Scientist: The target is a CheW-like domain-containing protein from Burkholderiales.

Target sequence: MTSPPLDEAGAAPPPATRFAARLGGLGVVLPAGTPLEFVADAAIYPLPLAPARVAGLMQLRGQPLVVLDASARSAGAAAIDRRDVLVVGRPPQASALLVDGPPRPLVDGQWHPTRDARPDCAFASALDVAGGEPGASRAAGEALYEVDPERLFEALVRS

Starting minibinder: MKKKKKKKKKKVKKKKKSKDLMIELLDNLFEYYEELKEEIKKKKKEGDDEEAKELEKKLEKVEEAISIFFKFAGPSSKFSKPIKKYFKKKKKKL

Modelled complex:
């Protein structure tokens, strides 16, 4: 049952599931309520002469999407691997991103803030932390960084 | 500096739309296509057949990339007029 329109109660709203994904070798956490669709083994059609960060084109239910590779600087090593894509947002305004495996739900109480160093990656500006502040969380021993999807897309397109 | 090829409507910071990025990529490819055609004509006029052949190989790759866009995107109201015109010509030929 979804929310009643009002709950003016001081009661806490129901927790929304957040998802983590592996993007560019980094664990990221998407905001609660972010529309997500995972496409395993997506049919990605490579584009000749495209920038390295562009893995190619795909189609999702009739909507064309450009697929971005956040780890483009690493040697184009995406040869044999299955093409797992996480579609973030709603088409046609969605971002399609190569990921390593399906997104994973985060269980409340199973991830905790940590003071891991901020990574130096192509989308560092999209991570939810200013320098010097604790910005990562950990789940299952993996550092996870909250990310703003719109800033993530902008960072990848501009890097 | 960043003004690489040309800039038709590159200042769009509309945001985060895979379709807008796709259109930008296609615009850039089409710009490059036109530049290659002009350069090939120039090199052939100058008698530089070896360079013209290399440029023609690049043109073939650009045409392949443009064809892939047509296959996946189809006609779109957001494509620039030259690209829409190119689409209509190719579709009519088919």
């Amino acid at each position: 049952m979804t929310s009643p329109p009002l709950d003016e109660a001081g009661a806490a709203p129901p927790p929304a599931t957040r998802f983590a994904a592996r993007l560019g070798g980094l664990g990221v956490v998407l905001p609660a309520g972010t529309p997500l669709e995972f496409v395993a083994d997506a049919a990605i059609y490579p584009l000749p002469l495209a920038p390295a960060r562009v893995a190619g084109l795909m189609q999702l239910r009739g909507q064309p999407l450009v697929v971005l590779d956040a780890s483009a600087r690493s040697a184009g090593a995406a040869a044999i691997d299955r093409r797992d894509v996480l579609v973030v947002g709603r088409p046609p305004q969605a971002s399609a991103l190569l990921v390593d495996g399906p997104p994973r739900p985060l269980v409340d109480g199973q991830w905790h803030p940590t003071r891991d160093a901020r990574p130096d990656c192509a989308f560092a500006s999209a991570l939810d932390v200013a320098g010097g502040e604790p910005g990562a969380s950990r789940a299952a021993g993996e550092a996870l960084y909250e990310v703003d999807p719109e800033r993530l897309f902008e960072a990848l397109v501009r890097s | 500096m960043k003004k690489k090829k040309k800039k038709k409507k590159k200042k769009v910071k509309k945001k985060k739309k895979s379709k807008d990025l796709m259109i930008e990529l296609l615009d850039n490819l089409f710009e490059y296509y036109e530049e290659l055609k002009e350069e090939i004509k120039k090199k052939k006029k100058e008698g530089d057949d070896e360079e013209a052949k290399e440029l023609e190989k690049k043109l073939e790759k650009v045409e392949e990339a443009i064809s892939i866009f047509f296959k996946f995107a189809g006609p779109s109201s957001k494509f620039s007029k030259p690209i829409k015109k190119y689409f209509k010509k190719k579709k009519k030929k088919l």

Colleague: All the structures and changes in binding we discuss are computed, not measured.

Scientist: The binder's loop residue Ser18 hydrogen-bonds to the backbone of target Val66 and Ala94. What does Ser18Ile do?

Colleague: It is predicted to improve binding, and becomes the running best. Ile18 gives up those bonds and rests against target Gln93, so nonpolar contact may be worth more here.

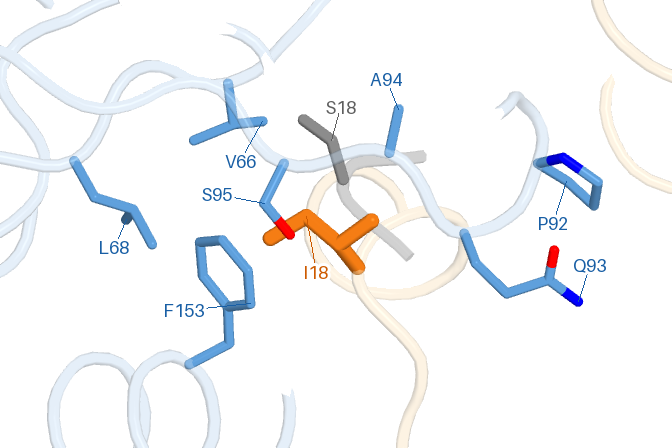
Ser18Ile near target Val66, Gln93 and Ala94, with the old side chain gray, the new one orange and target residues blue. These views use one predicted model apiece and draw its polar contacts as dashes; the description keeps to bonds found in a majority of the models.

Scientist: What about Phe69Tyr/Ser77Pro? Phe69, in the binder's third helix, contacts target Leu47 and Leu57, while Ser77, in a loop, grazes target Gly62 and Pro64.

Colleague: That mutant is far less likely to bind, by the model. It cannot be placed reliably on the target. A hydroxyl among leucines or a stiffened loop could be responsible, but we can't separate the two.

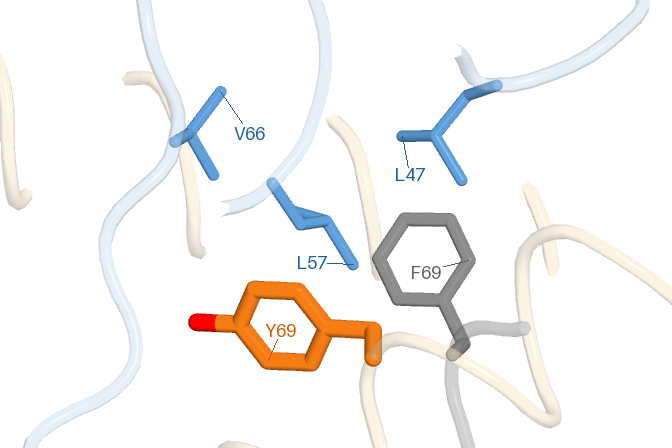
Phe69Tyr, laid onto the earlier pose, beside target Leu47, Leu57 and Val66.

Scientist: Lys15, in the binder's first helix, forms a salt bridge with target Glu154. How does Lys15Ala fare?

Colleague: Predicted binding is about the same, so Lys15 stays. The alanine only brushes target Phe153 and Arg158, which suggests the salt bridge adds little.

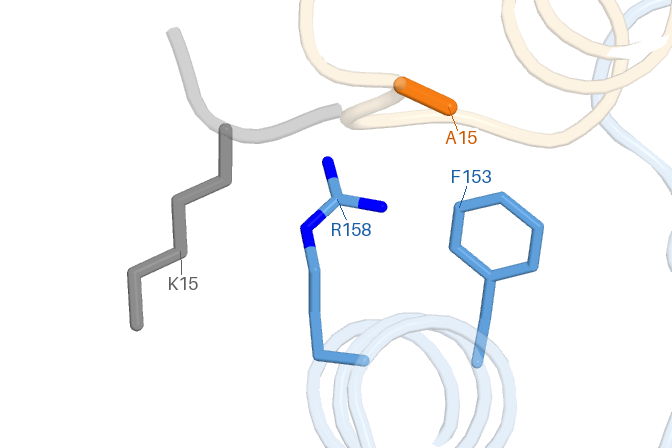
Lys15Ala near target Phe153 and Arg158, with the old binder laid onto the new pose.

Scientist: Back at binder position 18, the isoleucine lies against target Gln93. And Ile18Leu?

Colleague: Predicted binding is weaker, and we keep isoleucine. Leucine contacts target Phe153 instead. Both are equally large and nonpolar, so the position of the branch probably matters.

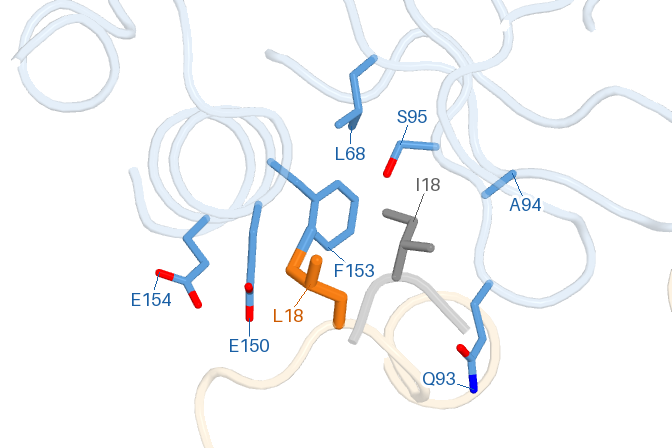
Ile18Leu among target Gln93, Ala94, Ser95 and Phe153.

Scientist: Next is Glu24Trp/Ser76Asp. Neither Glu24, in the binder's second helix, nor Ser76, in a loop, touches the target consistently.

Colleague: This mutant is more likely to bind, by the model, and both mutations enter the running best. Trp24 covers target Pro51, Val54 and Val157, while Asp76 makes no lasting contact. The binder shifts, bringing its Asn28 to target Pro51 and Lys58 to Leu49, while its Phe69 leaves Leu47 and Leu57. Burying that nonpolar patch under tryptophan is a plausible cause, though neither mutation appears alone.

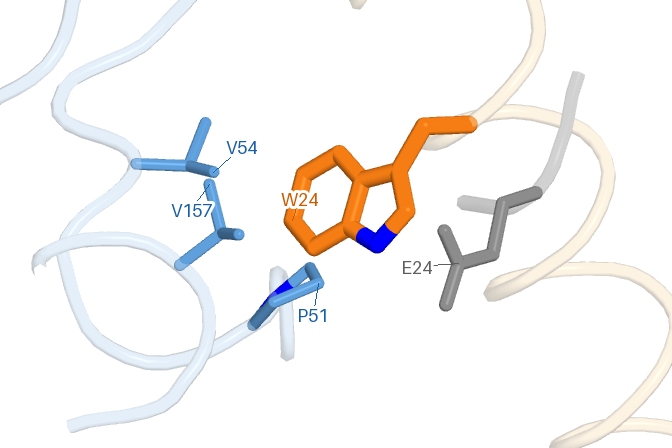
Glu24Trp with target Pro51, Val54 and Val157.

Scientist: Binder Lys15 now sits against target Arg158, a like charge, and Glu64, in the third helix, touches target Pro48. What happens with Lys15Ile/Glu64Tyr?

Colleague: The pair is predicted to impair binding and is dropped. Ile15 meets target Phe153 and Tyr64 meets Tyr45, but the binder moves and its Trp24 loses Val54 and Val157. That loss may outweigh any relief of charge repulsion.

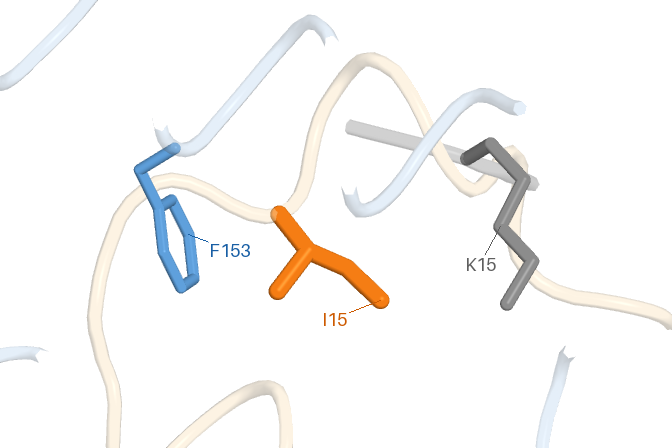
Lys15Ile near target Phe153, with the old binder laid onto the new pose.

Scientist: Leu21, in the binder's second helix, nestles among target Val66, Leu68, Ser95 and Phe153. What comes of Leu21Phe?

Colleague: Predicted binding is much weaker, so leucine stays. The ring touches target Val54, Val66, Phe153 and Val157. As the binder shifts, its Trp24 loses Val54 and Val157, and its Leu25 loses Val66. Phenylalanine seems to take space its neighbours need.

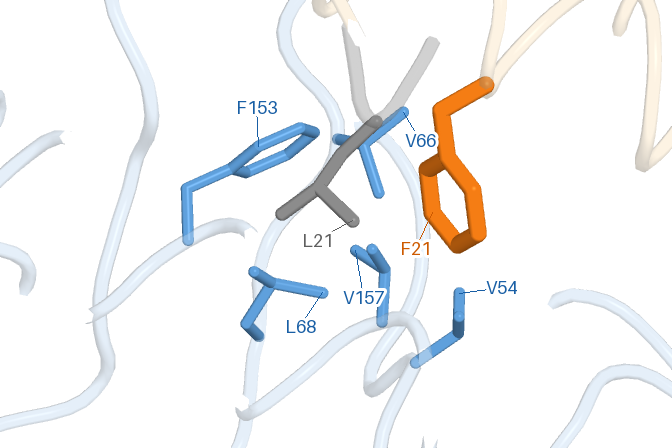
Leu21Phe among target Val54, Val66, Phe153 and Val157, with the old binder laid onto the new pose.

Scientist: And Lys61Trp? That lysine, in the binder's third helix, leans on target Leu49.

Colleague: By the model, the mutant is much less likely to bind, and it is set aside. No dependable arrangement of the complex emerges. Perhaps a broad, rigid ring cannot fit where a flexible lysine can.

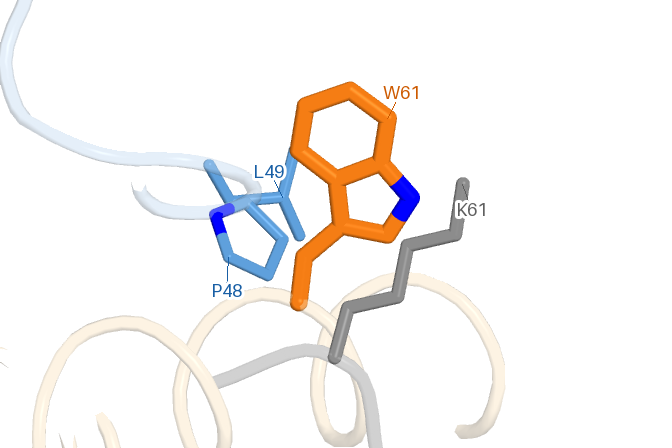
Lys61Trp, laid onto the earlier pose, beside target Pro48 and Leu49.

Scientist: What about Leu21Phe/Ile68Leu? Leu21 has the same target neighbours as before, and Ile68, in the binder's third helix, touches target Leu47.

Colleague: Predicted binding is weaker, and the running best stands. Leu68 of the binder contacts target Tyr45. The pose moves, and Phe21 again takes target Val54 and Val157 while Trp24 loses them, supporting the idea that the rings compete. The drop is smaller than with Leu21Phe alone, but that doesn't show Ile68Leu would help by itself.

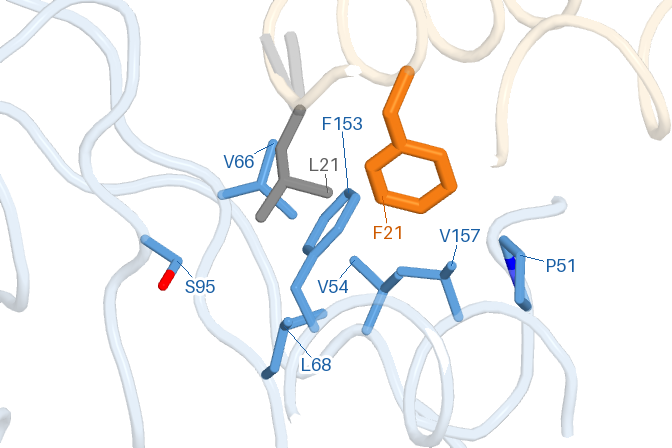
Leu21Phe among target Pro51, Val54, Val66, Phe153 and Val157.

Scientist: Binder Glu64 rests on target Pro48. How does Glu64Phe do?

Colleague: It is predicted to impair binding severely, so glutamate remains. Phe64 still touches target Pro48, and binder Phe69 regains Leu47 and Leu57. However, binder Ala65 loses Pro48, and Phe72 loses its backbone hydrogen bond to Gln59. A ring here may unseat the helix, which would also fit the mutant containing Glu64Tyr.

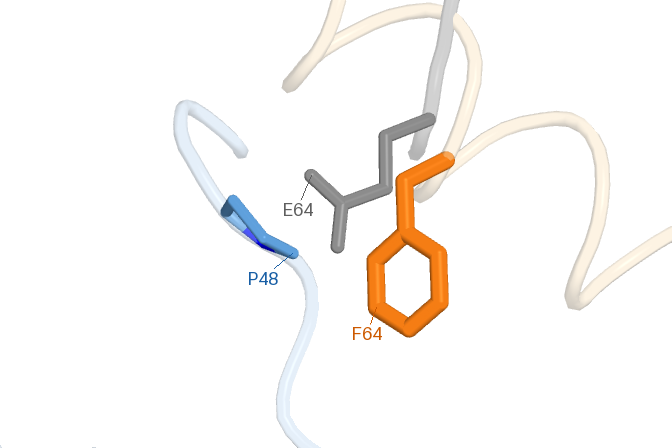
Glu64Phe beside target Pro48.

Scientist: The binder's loop residue Lys17 makes a salt bridge with target Glu150. What is the effect of Lys17Tyr?

Colleague: Predicted binding is far weaker, and Lys17 is retained. Tyrosine finds no stable partner, and binder Val62 comes away from target Leu49. Losing the charge pair with nothing in return is a likely reason.

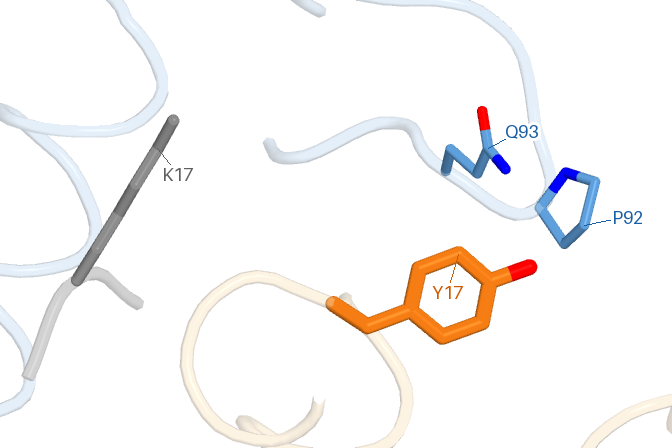
Lys17Tyr near target Pro92 and Gln93, with the old binder laid onto the new pose.

Scientist: Now Lys19Ile/Lys58Ile. The binder's loop residue Lys19 skims target Pro92 and Gln93, and Lys58, in the third helix, lies on target Leu49.

Colleague: This mutant is far less likely to bind, by the model, so both lysines stay. Its position on the target is uncertain, leaving no contacts to explain the result or to single out either mutation.

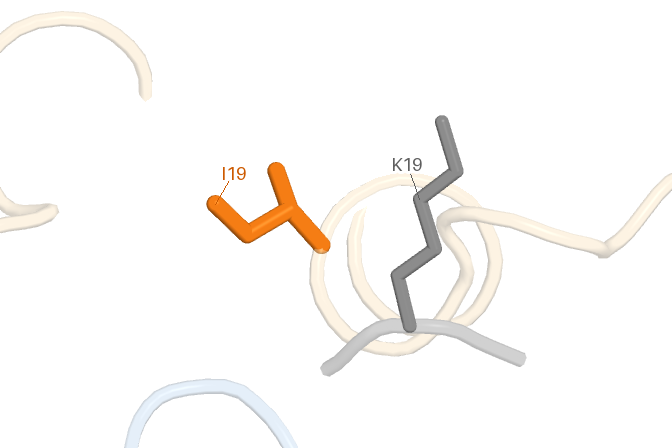
Lys19Ile, laid onto the earlier pose, with no target residue close enough to draw.

Scientist: Ala65, in the binder's third helix, sits against target Pro48. What does Ala65Ser give?

Colleague: Predicted binding is much stronger, making this the running best. Ser65 touches target Leu47 and hydrogen-bonds to the backbone of Pro48. Binder Leu29 also gains target Ala50, and Lys61 gains Pro48, though Glu64 leaves Pro48 and Phe72 loses its bond to Gln59. The small hydroxyl probably anchors the helix to the target loop without crowding it.

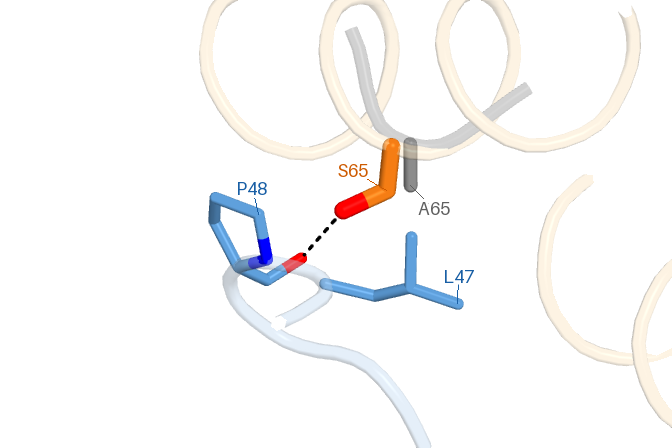
Ala65Ser with target Leu47 and Pro48.

Scientist: Asn28, in the binder's second helix, contacts target Pro51. And Asn28His?

Colleague: That is predicted to impair binding, so asparagine stays. Histidine keeps the Pro51 contact, but binder Leu29 loses target Ala50, Met22 trades Leu57 for Pro64, and Phe72 loses Pro64. Despite some gains elsewhere, the larger ring may disturb how the helices sit.

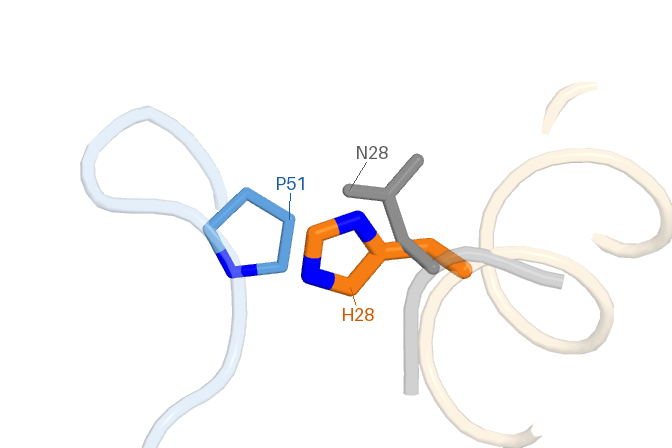
Asn28His beside target Pro51.

Scientist: The binder's loop residue Lys16 has a backbone hydrogen bond with target Arg158. What about Lys16Tyr?

Colleague: Predicted binding is essentially unchanged, and the mutation isn't adopted. Tyr16 has no regular contact, while binder Ile18 moves from target Val157 to Val88, Ala94 and Ser95. This loop appears to have comparable alternative placements.

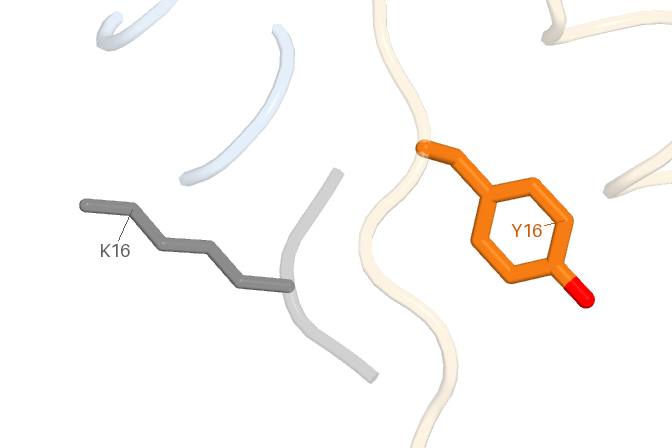
Lys16Tyr, with the old binder laid onto the new pose and no target residue close enough to draw.

Scientist: Which design is best overall?

Colleague: The one carrying Ser18Ile/Glu24Trp/Ala65Ser/Ser76Asp. By the model, it is far more likely to bind than the starting design, and its interface is confidently predicted.

Final sequence: MKKKKKKKKKKVKKKKKIKDLMIWLLDNLFEYYEELKEEIKKKKKEGDDEEAKELEKKLEKVEESISIFFKFAGPDSKFSKPIKKYFKKKKKKL

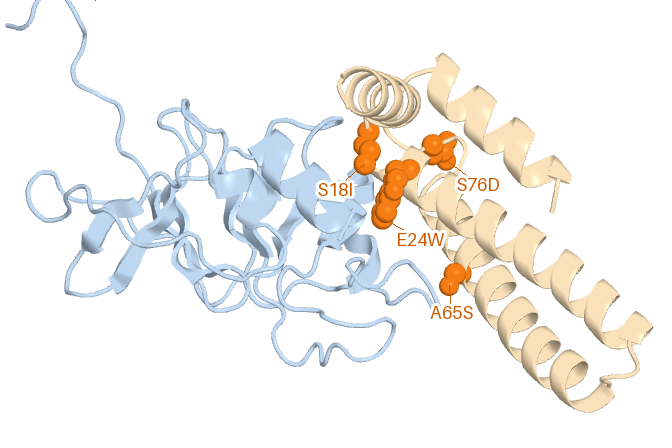
The whole final complex, with the target pale blue, the binder pale orange and side chains that differ from the start as orange spheres.

Scientist: So what does this target want from a binder?

Colleague: The predictions favor well-fitted nonpolar side chains with a precisely placed polar one. In the binder's second helix, Leu21, Met22 and Leu25 gather around target Val66, and Trp24 covers Pro51, Val54 and Val157. In the third, Ile68 and Phe72 cover target Tyr45 and its neighbours, while Lys58, Lys61 and Val62 surround Leu49. Position 65 favors serine, able to hydrogen-bond to the backbone of target Pro48. In the binder's loop, isoleucine is preferred at 18 and lysine over tyrosine at 17.

The predictions argue against rings at binder positions 21, 28, 61 and 64, and against the pairs Phe69Tyr/Ser77Pro and Lys19Ile/Lys58Ile. Extra bulk seems most useful where it reaches uncovered nonpolar surface without displacing a neighbour.